# Editing an antibody against an Actinomycetes cupin

The target is a cupin from Actinomycetes: MATTPAIPADSIRVGDSRTLRFEGAPHGSNVSFFLVTSGPGQGPGLHRHPYDETWTILEGEATIVVGEDSFVARAGDTAVAPADAWHRFTNTGTGTLRIVCIHASPVMIQEFAEQS

The starting antibody Fv, with heavy (HC) and light (LC) chains each numbered sequentially: VH: EVKLHQSGAELVNPGASVKISCKAPGYDLTYVFLEWVKQRPGHGLEWIGEIVPGFGKANYNEKFKDKATFTADTSSNTAYMQLSSLTSDDSAVYYCAKYPFDYWGQGTTVTVSS VL: DIELTQSPSSMYASLGERVTITCKASQDVFELFNWFQQKPGKSPKTLIYHADKLEDGVPSRFSGSGSGQDYSLIISSLEFEDMGIYYCLQGWDLPYTFGGGTKLELK

The predicted pose of the binder on its target:
């Protein structure tokens, strides 16, 4: 069987940022992810997916909200937002947050609670 | 702008099934949360459930899990709700709507004959 | 299930009057809350979403407010075309639930 070459990080970079966006469908993968790099105070607003999302913190710390629960996650920690649960995270540390956000779907589907 | 169009009224016998369609010309339903709602005279509005057509996952109100089945055909941009084993309690107007319920279909009246 | 208690169930009001309809949720619904108007024979028409956001094309005399468990729909100056039935909805937790409705009639 033929091997699939590695996908270069630059080919999935979001704009000029260090954040990467991988969508699985074009590559035959059943998952998608963001590898987010963000500064203090940054993070997505409240949103939901029809699938679960798993976070793994690589560097820094984040305050994560899932439904009515709020908690802090730090490097090495893993957390899950179940399907349909409203969630968000914010870099509440003083340095860089690096966090992998794994979507259990080959296509990213998001509905945000607030208009733009 | 989303405009939802539903199939027409149904007059059906008890015990039969009916399939209601919902489509949005000019707006892709594939990755939206599409909601189904029941309205009976004097009983207000009840949420039946939802589907994301292109993902295929449905969430059902427990009250309706044995009554309603959601499907979708993304190639025709059409979602469907099938109601089975119809009784007089199923006589109602049925709506599709897009989350956050900002756009509604015109409704489909189902009448189960006695 | 989250219960929505909508008040009043019916009311009479005069043209030009300020009308307030309330809805109380059995738990916090985090402003994921909608208001609809329904006229006889018609589908519901969305007035307010996300507690206080006015839907495009809805007259500015309509407004929404609230947080936590307590939400209100306000018509600042009633017009003849505002007669109908009003419903609230919480869109926070499954199953989504509606209030029992408020029938608004001209005095």
């Amino acid at each position: 069987m033929a091997t699939t070459p590695a996908i270069p990080a630059d080919s999935i970079r979001v704009g000029d940022s260090r954040t990467l966006r991988f969508e699985g469908a074009p590559h035959g993968s059943n998952v998608s992810f963001f590898l987010v790099t963000s500064g203090p105070g940054q993070g997505p607003g409240l949103h939901r997916h029809p699938y679960d999302e798993t976070w793994t913190i690589l560097e820094g710390e984040a305050t994560i909200v899932v439904g009515e629960d709020s908690f802090v996650a730090r490097a090495g920690d893993t957390a899950v937002a179940p399907a349909d649960a409203w969630h968000r995270f914010t870099n509440t540390g003083t340095g860089t947050l690096r966090i992998v956000c794994i979507h259990a779907s080959p296509v990213m589907i998001q509905e945000f609670a607030e208009q733009s | 702008e989303v405009k939802l169009h539903q199939s027409g009224a149904e007059l059906v016998n008890p015990g039969a099934s009916v399939k209601i369609s919902c489509k949005a010309p000019g707006y892709d339903l594939t990755y939206v949360f599409l909601e189904w709602v029941k309205q009976r005279p004097g009983h207000g509005l009840e949420w039946i459930g939802e589907i994301v057509p292109g993902f295929g996952k449905a969430n059902y109100n427990e009250k309706f899990k044995d009554k309603a089945t959601f499907t979708a055909d993304t190639s025709s941009n059409t979602a469907y709700m099938q109601l089975s084993s119809l009784t007089s309690d199923d006589s109602a107007v049925y709506y599709c709507a897009k989350y956050p319920f900002d756009y509604w279909g015109q409704g489909t009246t189902v009448t189960v004959s006695s | 299930d989250i219960e929505l208690t909508q008040s009043p169930s019916s009311m009479y009001a005069s043209l030009g009057e300020r009308v307030t309809i309330t809805c109380k949720a059995s738990q916090d619904v985090f402003e994921l809350f909608n208001w609809f108007q329904q006229k006889p024979g018609k589908s519901p028409k969305t007035l307010i979403y996300h507690a206080d956001k006015l839907e495009d094309g809805v007259p500015s005399r309509f407004s929404g407010s609230g947080s936590g468990q307590d939400y209100s729909l306000i018509i600042s100056s009633l017009e003849f075309e505002d007669m109908g039935i009003y419903y609230c909805l919480q869109g926070w937790d499954l199953p989504y639930t509606f209030g029992g409705g408020t029938k608004l009639e001209l005095k």

All structures and binding changes here are computed predictions, not experimental observations.

## Aromatic contacts across both chains

The first mutant pairs HC Tyr31Asp with LC His50Ile. The tyrosine rests on the target's Val107 and Ile109, while the histidine lies against target Ala113 and Glu114 and hydrogen-bonds to the Ala113 backbone. Relative to the parent sequence, this mutant probably binds far worse. No reliable pose emerges. Aspartate suits a greasy patch poorly and isoleucine's side chain cannot hydrogen-bond, so either could be responsible.

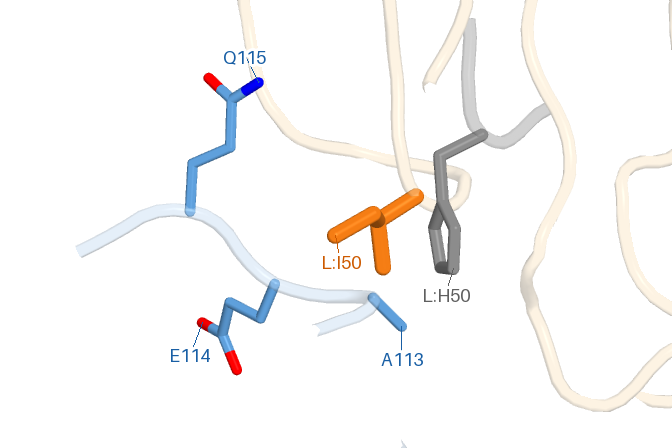
LC His50Ile near target Ala113, Glu114 and Gln115, with the old side chain gray, the new one orange and the target blue. These views use one predicted model apiece and draw its polar contacts as dashes; a bond that most other predictions lack is treated as absent in the text.

LC Trp92Arg replaces a residue that leans on target Gly67 and Trp86, making a backbone hydrogen bond to the latter. The short version: likely worse binding. Arginine keeps that bond and forms a salt bridge with target Glu68, but LC Gln27 loses its own bond to Glu68. The new charge pair apparently cannot make up for the lost aromatic packing.

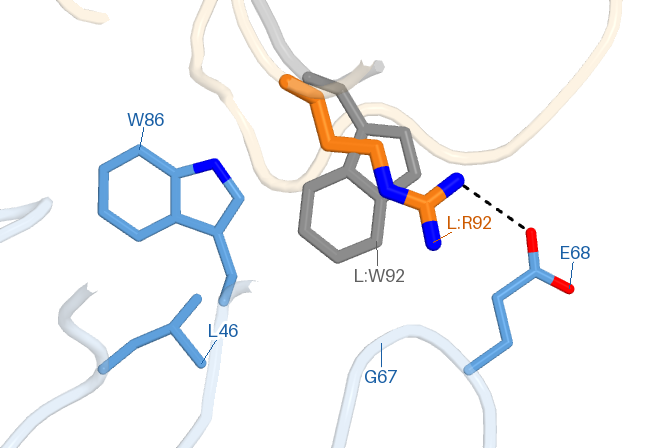
LC Trp92Arg with target Leu46, Gly67, Glu68 and Trp86.

Next come HC Phe55Gly and HC Tyr99Phe. Phe55 covers target Pro50, Tyr51, Ser105 and Ile109, and Tyr99 sits against target Trp86 and Glu111. Together, the edits greatly loosen the predicted grip, leaving the binder's placement uncertain. Removing a whole ring seems costlier than removing a hydroxyl, but neither edit is tested alone.

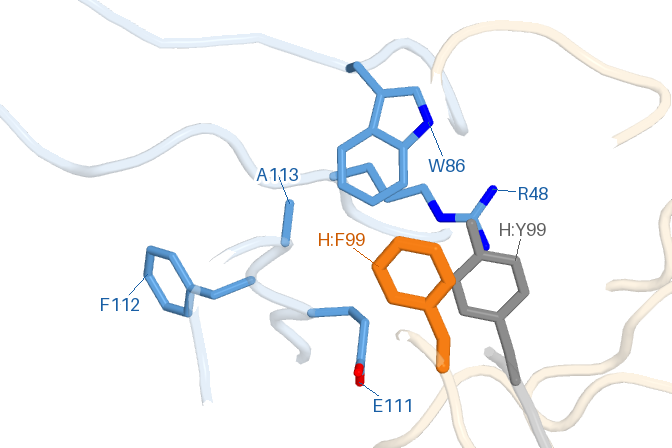
HC Tyr99Phe amid target Arg48, Trp86, Glu111, Phe112 and Ala113.

## Around the target's Glu111

HC Pro100Lys changes a CDR-H3 residue that only grazes target Glu111. With this edit included, the binder is expected to outbind the parent sequence. Lysine lies along target Gln115 and hydrogen-bonds to its backbone. Elsewhere, HC Glu35 gains a salt bridge to target Arg48, and LC Gly91 a backbone hydrogen bond to target Trp86. A long, flexible donor probably reaches partners that proline cannot. This mutant becomes the parent sequence.

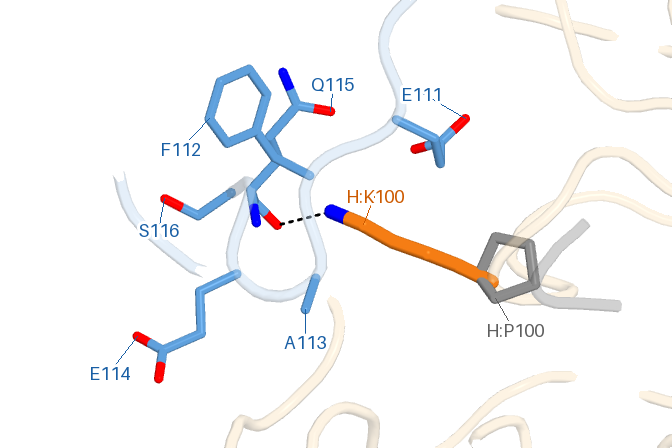
HC Pro100Lys beside the target stretch from Glu111 to Ser116.

HC Phe33Lys swaps out a CDR-H1 ring nestled among target Arg48, His49, Pro50 and Glu111. The verdict: probably a far worse binder. The model finds no convincing way to seat it. Lysine lacks the ring's flat surface and may bring a positive charge too close to Arg48.

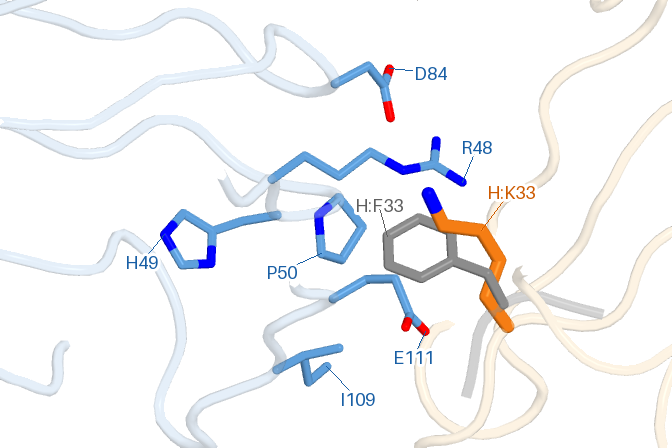
HC Phe33Lys, laid onto the earlier design's pose, among target Arg48, His49, Pro50 and Glu111.

## Contacts with the target's Asp84, Trp86 and Arg48

LC Gly91Met adds a side chain where the backbone hydrogen-bonds to target Trp86. Compared with the parent sequence, it probably binds about the same. The bond survives, as it needs no particular side chain. Small gains at target Ser116 and Asp84 may offset HC Tyr99 losing touch with Trp86. Glycine stays.

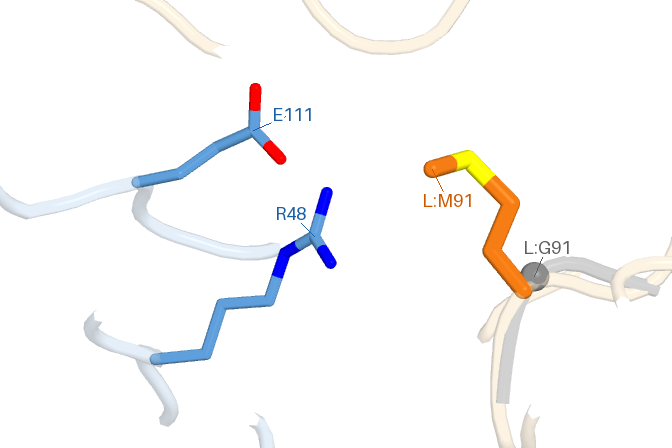
LC Gly91Met near target Arg48 and Glu111.

HC Asn59Asp alters a CDR-H2 residue that hydrogen-bonds to target Asp84. In brief, binding is likely worse. The bond gives way to neighboring negative charges, and HC Glu50 already sits close to Asp84. Repulsion is the probable cause, since the shape hardly changes.

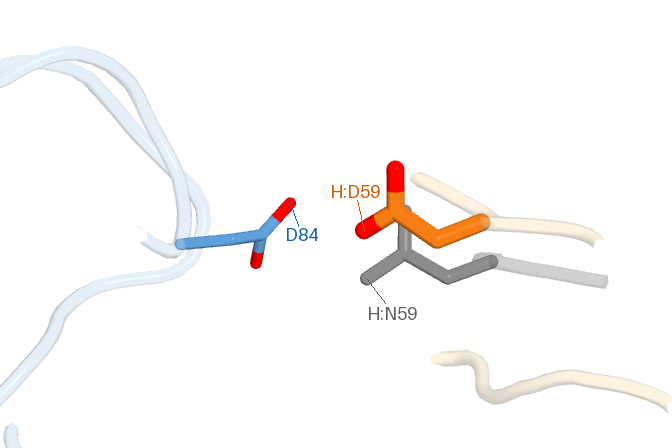
HC Asn59Asp facing target Asp84.

HC Phe33Gln arrives with LC Gln27Asn. The first removes the ring from the target's Arg48–Pro50 segment, and the second shortens a hydrogen-bond partner of target Glu68. The modelled hold becomes much weaker, with no trustworthy pose. Loss of the ring would fit the Phe33Lys result, though the light-chain edit may contribute.

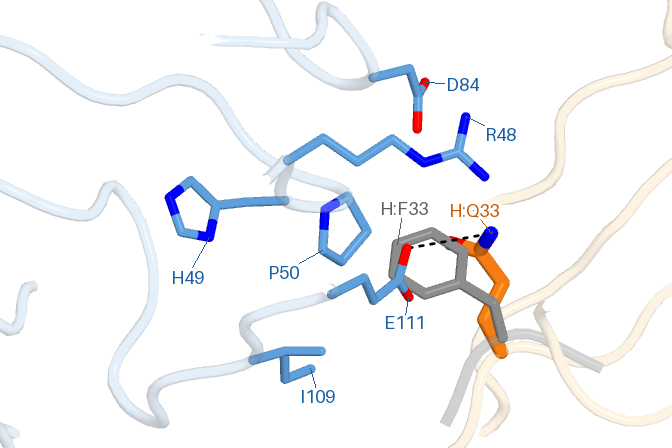
HC Phe33Gln with target Arg48, His49, Pro50 and Glu111.

## Along the target's C-terminal tail

LC Tyr49Glu changes a framework residue that just brushes target Ser116. Carrying it, the binder should track the parent sequence closely. Glutamate makes only a glancing contact with target Gln115, so there seems little to gain or lose.

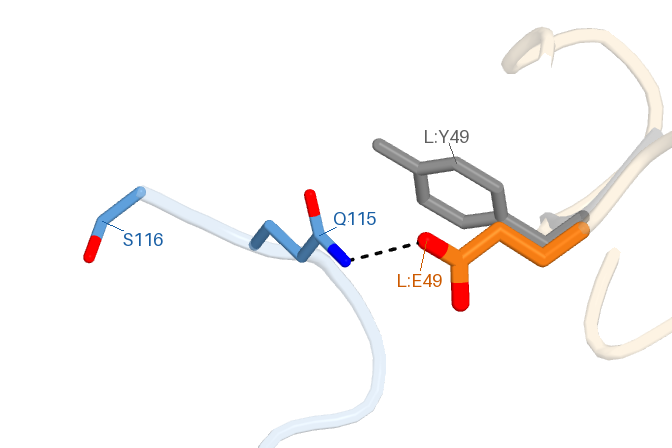
LC Tyr49Glu near target Gln115 and Ser116.

LC Tyr49Arg puts the opposite charge in place of the same lightly engaged tyrosine. This is probably a neutral change. Arginine settles against target Gln115, but contact with the very end of the chain appears to add little.

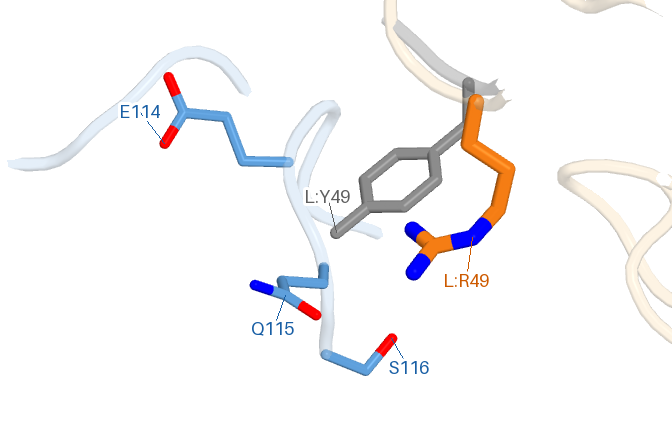
LC Tyr49Arg near target Glu114, Gln115 and Ser116.

HC Phe33Gln returns, now with HC Lys100Ala, removing both the ring beside target Pro50 and the lysine that reaches target Gln115. Against the parent sequence, predicted binding is far worse, and the pose is unresolved. The costs cannot be separated, but every mutant lacking Phe33 has fared this way.

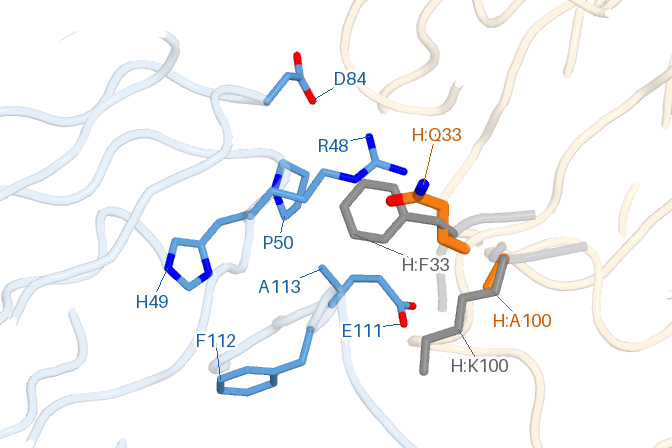
HC Phe33Gln and Lys100Ala, laid onto the earlier design's pose, with target Arg48, Pro50, Glu111 and Ala113.

LC Tyr49Asn places a small amide where tyrosine skims target Ser116. The upshot: likely no change. Asparagine makes no lasting contact with the target, while HC Lys100 picks up target Ala113. Position 49 seems largely indifferent to size and charge, and tyrosine remains.

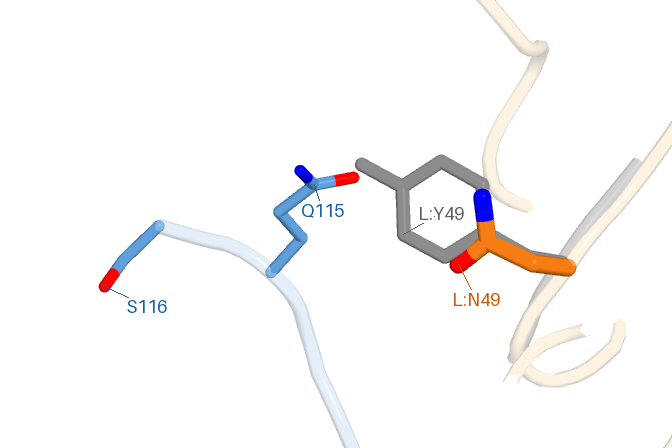
LC Tyr49Asn near target Gln115 and Ser116.

## The CDR-L3 face and the heavy-chain loops

LC Leu94Phe enlarges a CDR-L3 residue that scarcely reaches target Asp84. The edit tightens the predicted grip. Phenylalanine lies against Asp84, and HC Phe33 gains contact with target Ile109. The broader side chain plausibly fills space that leucine leaves open, without adding charge. The edit joins the parent sequence.

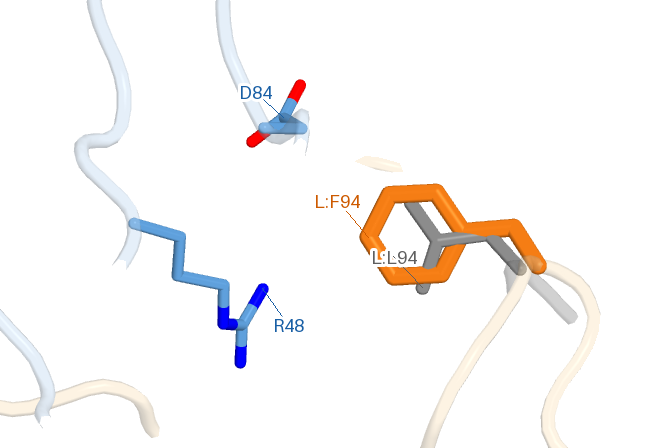
LC Leu94Phe beside target Arg48 and Asp84.

HC Pro53Leu is combined with HC Lys100Pro. Pro53 has no consistent target contact. Lys100, in the current parent sequence, forms a salt bridge with target Glu111, hydrogen-bonds to the Phe112 and Gln115 backbones, and rests on Ala113 and Gln115. With both edits, the binder is expected to underperform the parent sequence. Leu53 also stays off the target, and Pro100 merely grazes Glu111 and Gln115. Losing the lysine is the likelier explanation, although Leu53 could disturb its own loop.

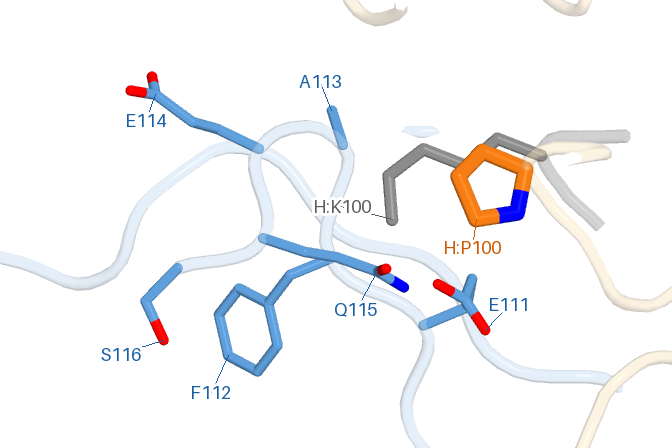
HC Lys100Pro alongside target Glu111 through Ser116.

LC Trp92Phe comes with LC Tyr96Phe. Trp92 contacts target Gly67 and Trp86, with a backbone hydrogen bond to Trp86, and Tyr96 hydrogen-bonds to target Arg48. The call: probably a better binder. Phe92 lies over Gly67 and Glu68, while Phe96 hardly meets Arg48, and both hydrogen bonds disappear. Meanwhile, LC Leu32 gains contact with target Leu46, and LC His50 hydrogen-bonds to target Glu114. Smaller rings may let the light chain settle more snugly, but the contacts do not clearly explain the gain, and neither edit can take sole credit. Both are kept.

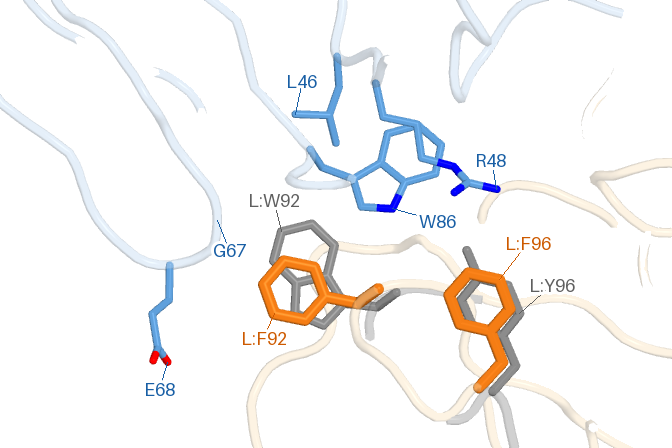
LC Trp92Phe and Tyr96Phe with target Leu46, Arg48, Gly67, Glu68 and Trp86.

## What this cupin wants from a binder

The best design carries HC Pro100Lys and LC Leu94Phe, Trp92Phe and Tyr96Phe. It has a confidently modelled interface and is predicted to bind far better than the start.

Its sequence is: VH: EVKLHQSGAELVNPGASVKISCKAPGYDLTYVFLEWVKQRPGHGLEWIGEIVPGFGKANYNEKFKDKATFTADTSSNTAYMQLSSLTSDDSAVYYCAKYKFDYWGQGTTVTVSS VL: DIELTQSPSSMYASLGERVTITCKASQDVFELFNWFQQKPGKSPKTLIYHADKLEDGVPSRFSGSGSGQDYSLIISSLEFEDMGIYYCLQGFDFPFTFGGGTKLELK

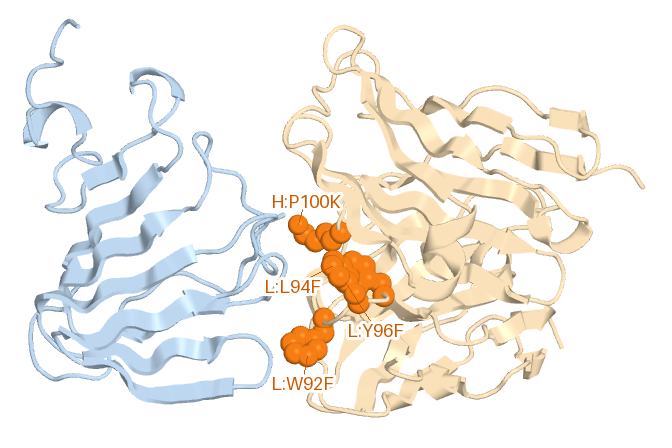
The final complex, with the target pale blue, the binder pale orange and the side chains that differ from the start as orange spheres.

The predictions favor aromatic cover for the target's loops. The clearest case is HC Phe33, over target Arg48–Pro50. HC Tyr31 and Phe55 cover the patch around target Ile109, and HC Tyr99 and LC His50 meet target Trp86 and Ala113 respectively, though these were only changed in pairs. In CDR-L3, the favored choices are phenylalanine at LC 94 and phenylalanines together at LC 92 and 96.

For polar contacts, the models favor lysine at HC 100, reaching target Glu111 and the tail's backbone, and a neutral donor such as asparagine at HC 59, facing target Asp84. The final model also pairs HC Lys57 with Asp84, and HC Glu35 and Glu50 with target Arg48, though none was varied. LC 49 and 91 tolerate the substitutions tried but show no clear gain.

The predictions argue against adding negative charge beside target Asp84, or trading the rings at HC 33 and LC 92 for positively charged side chains, even when a new salt bridge forms.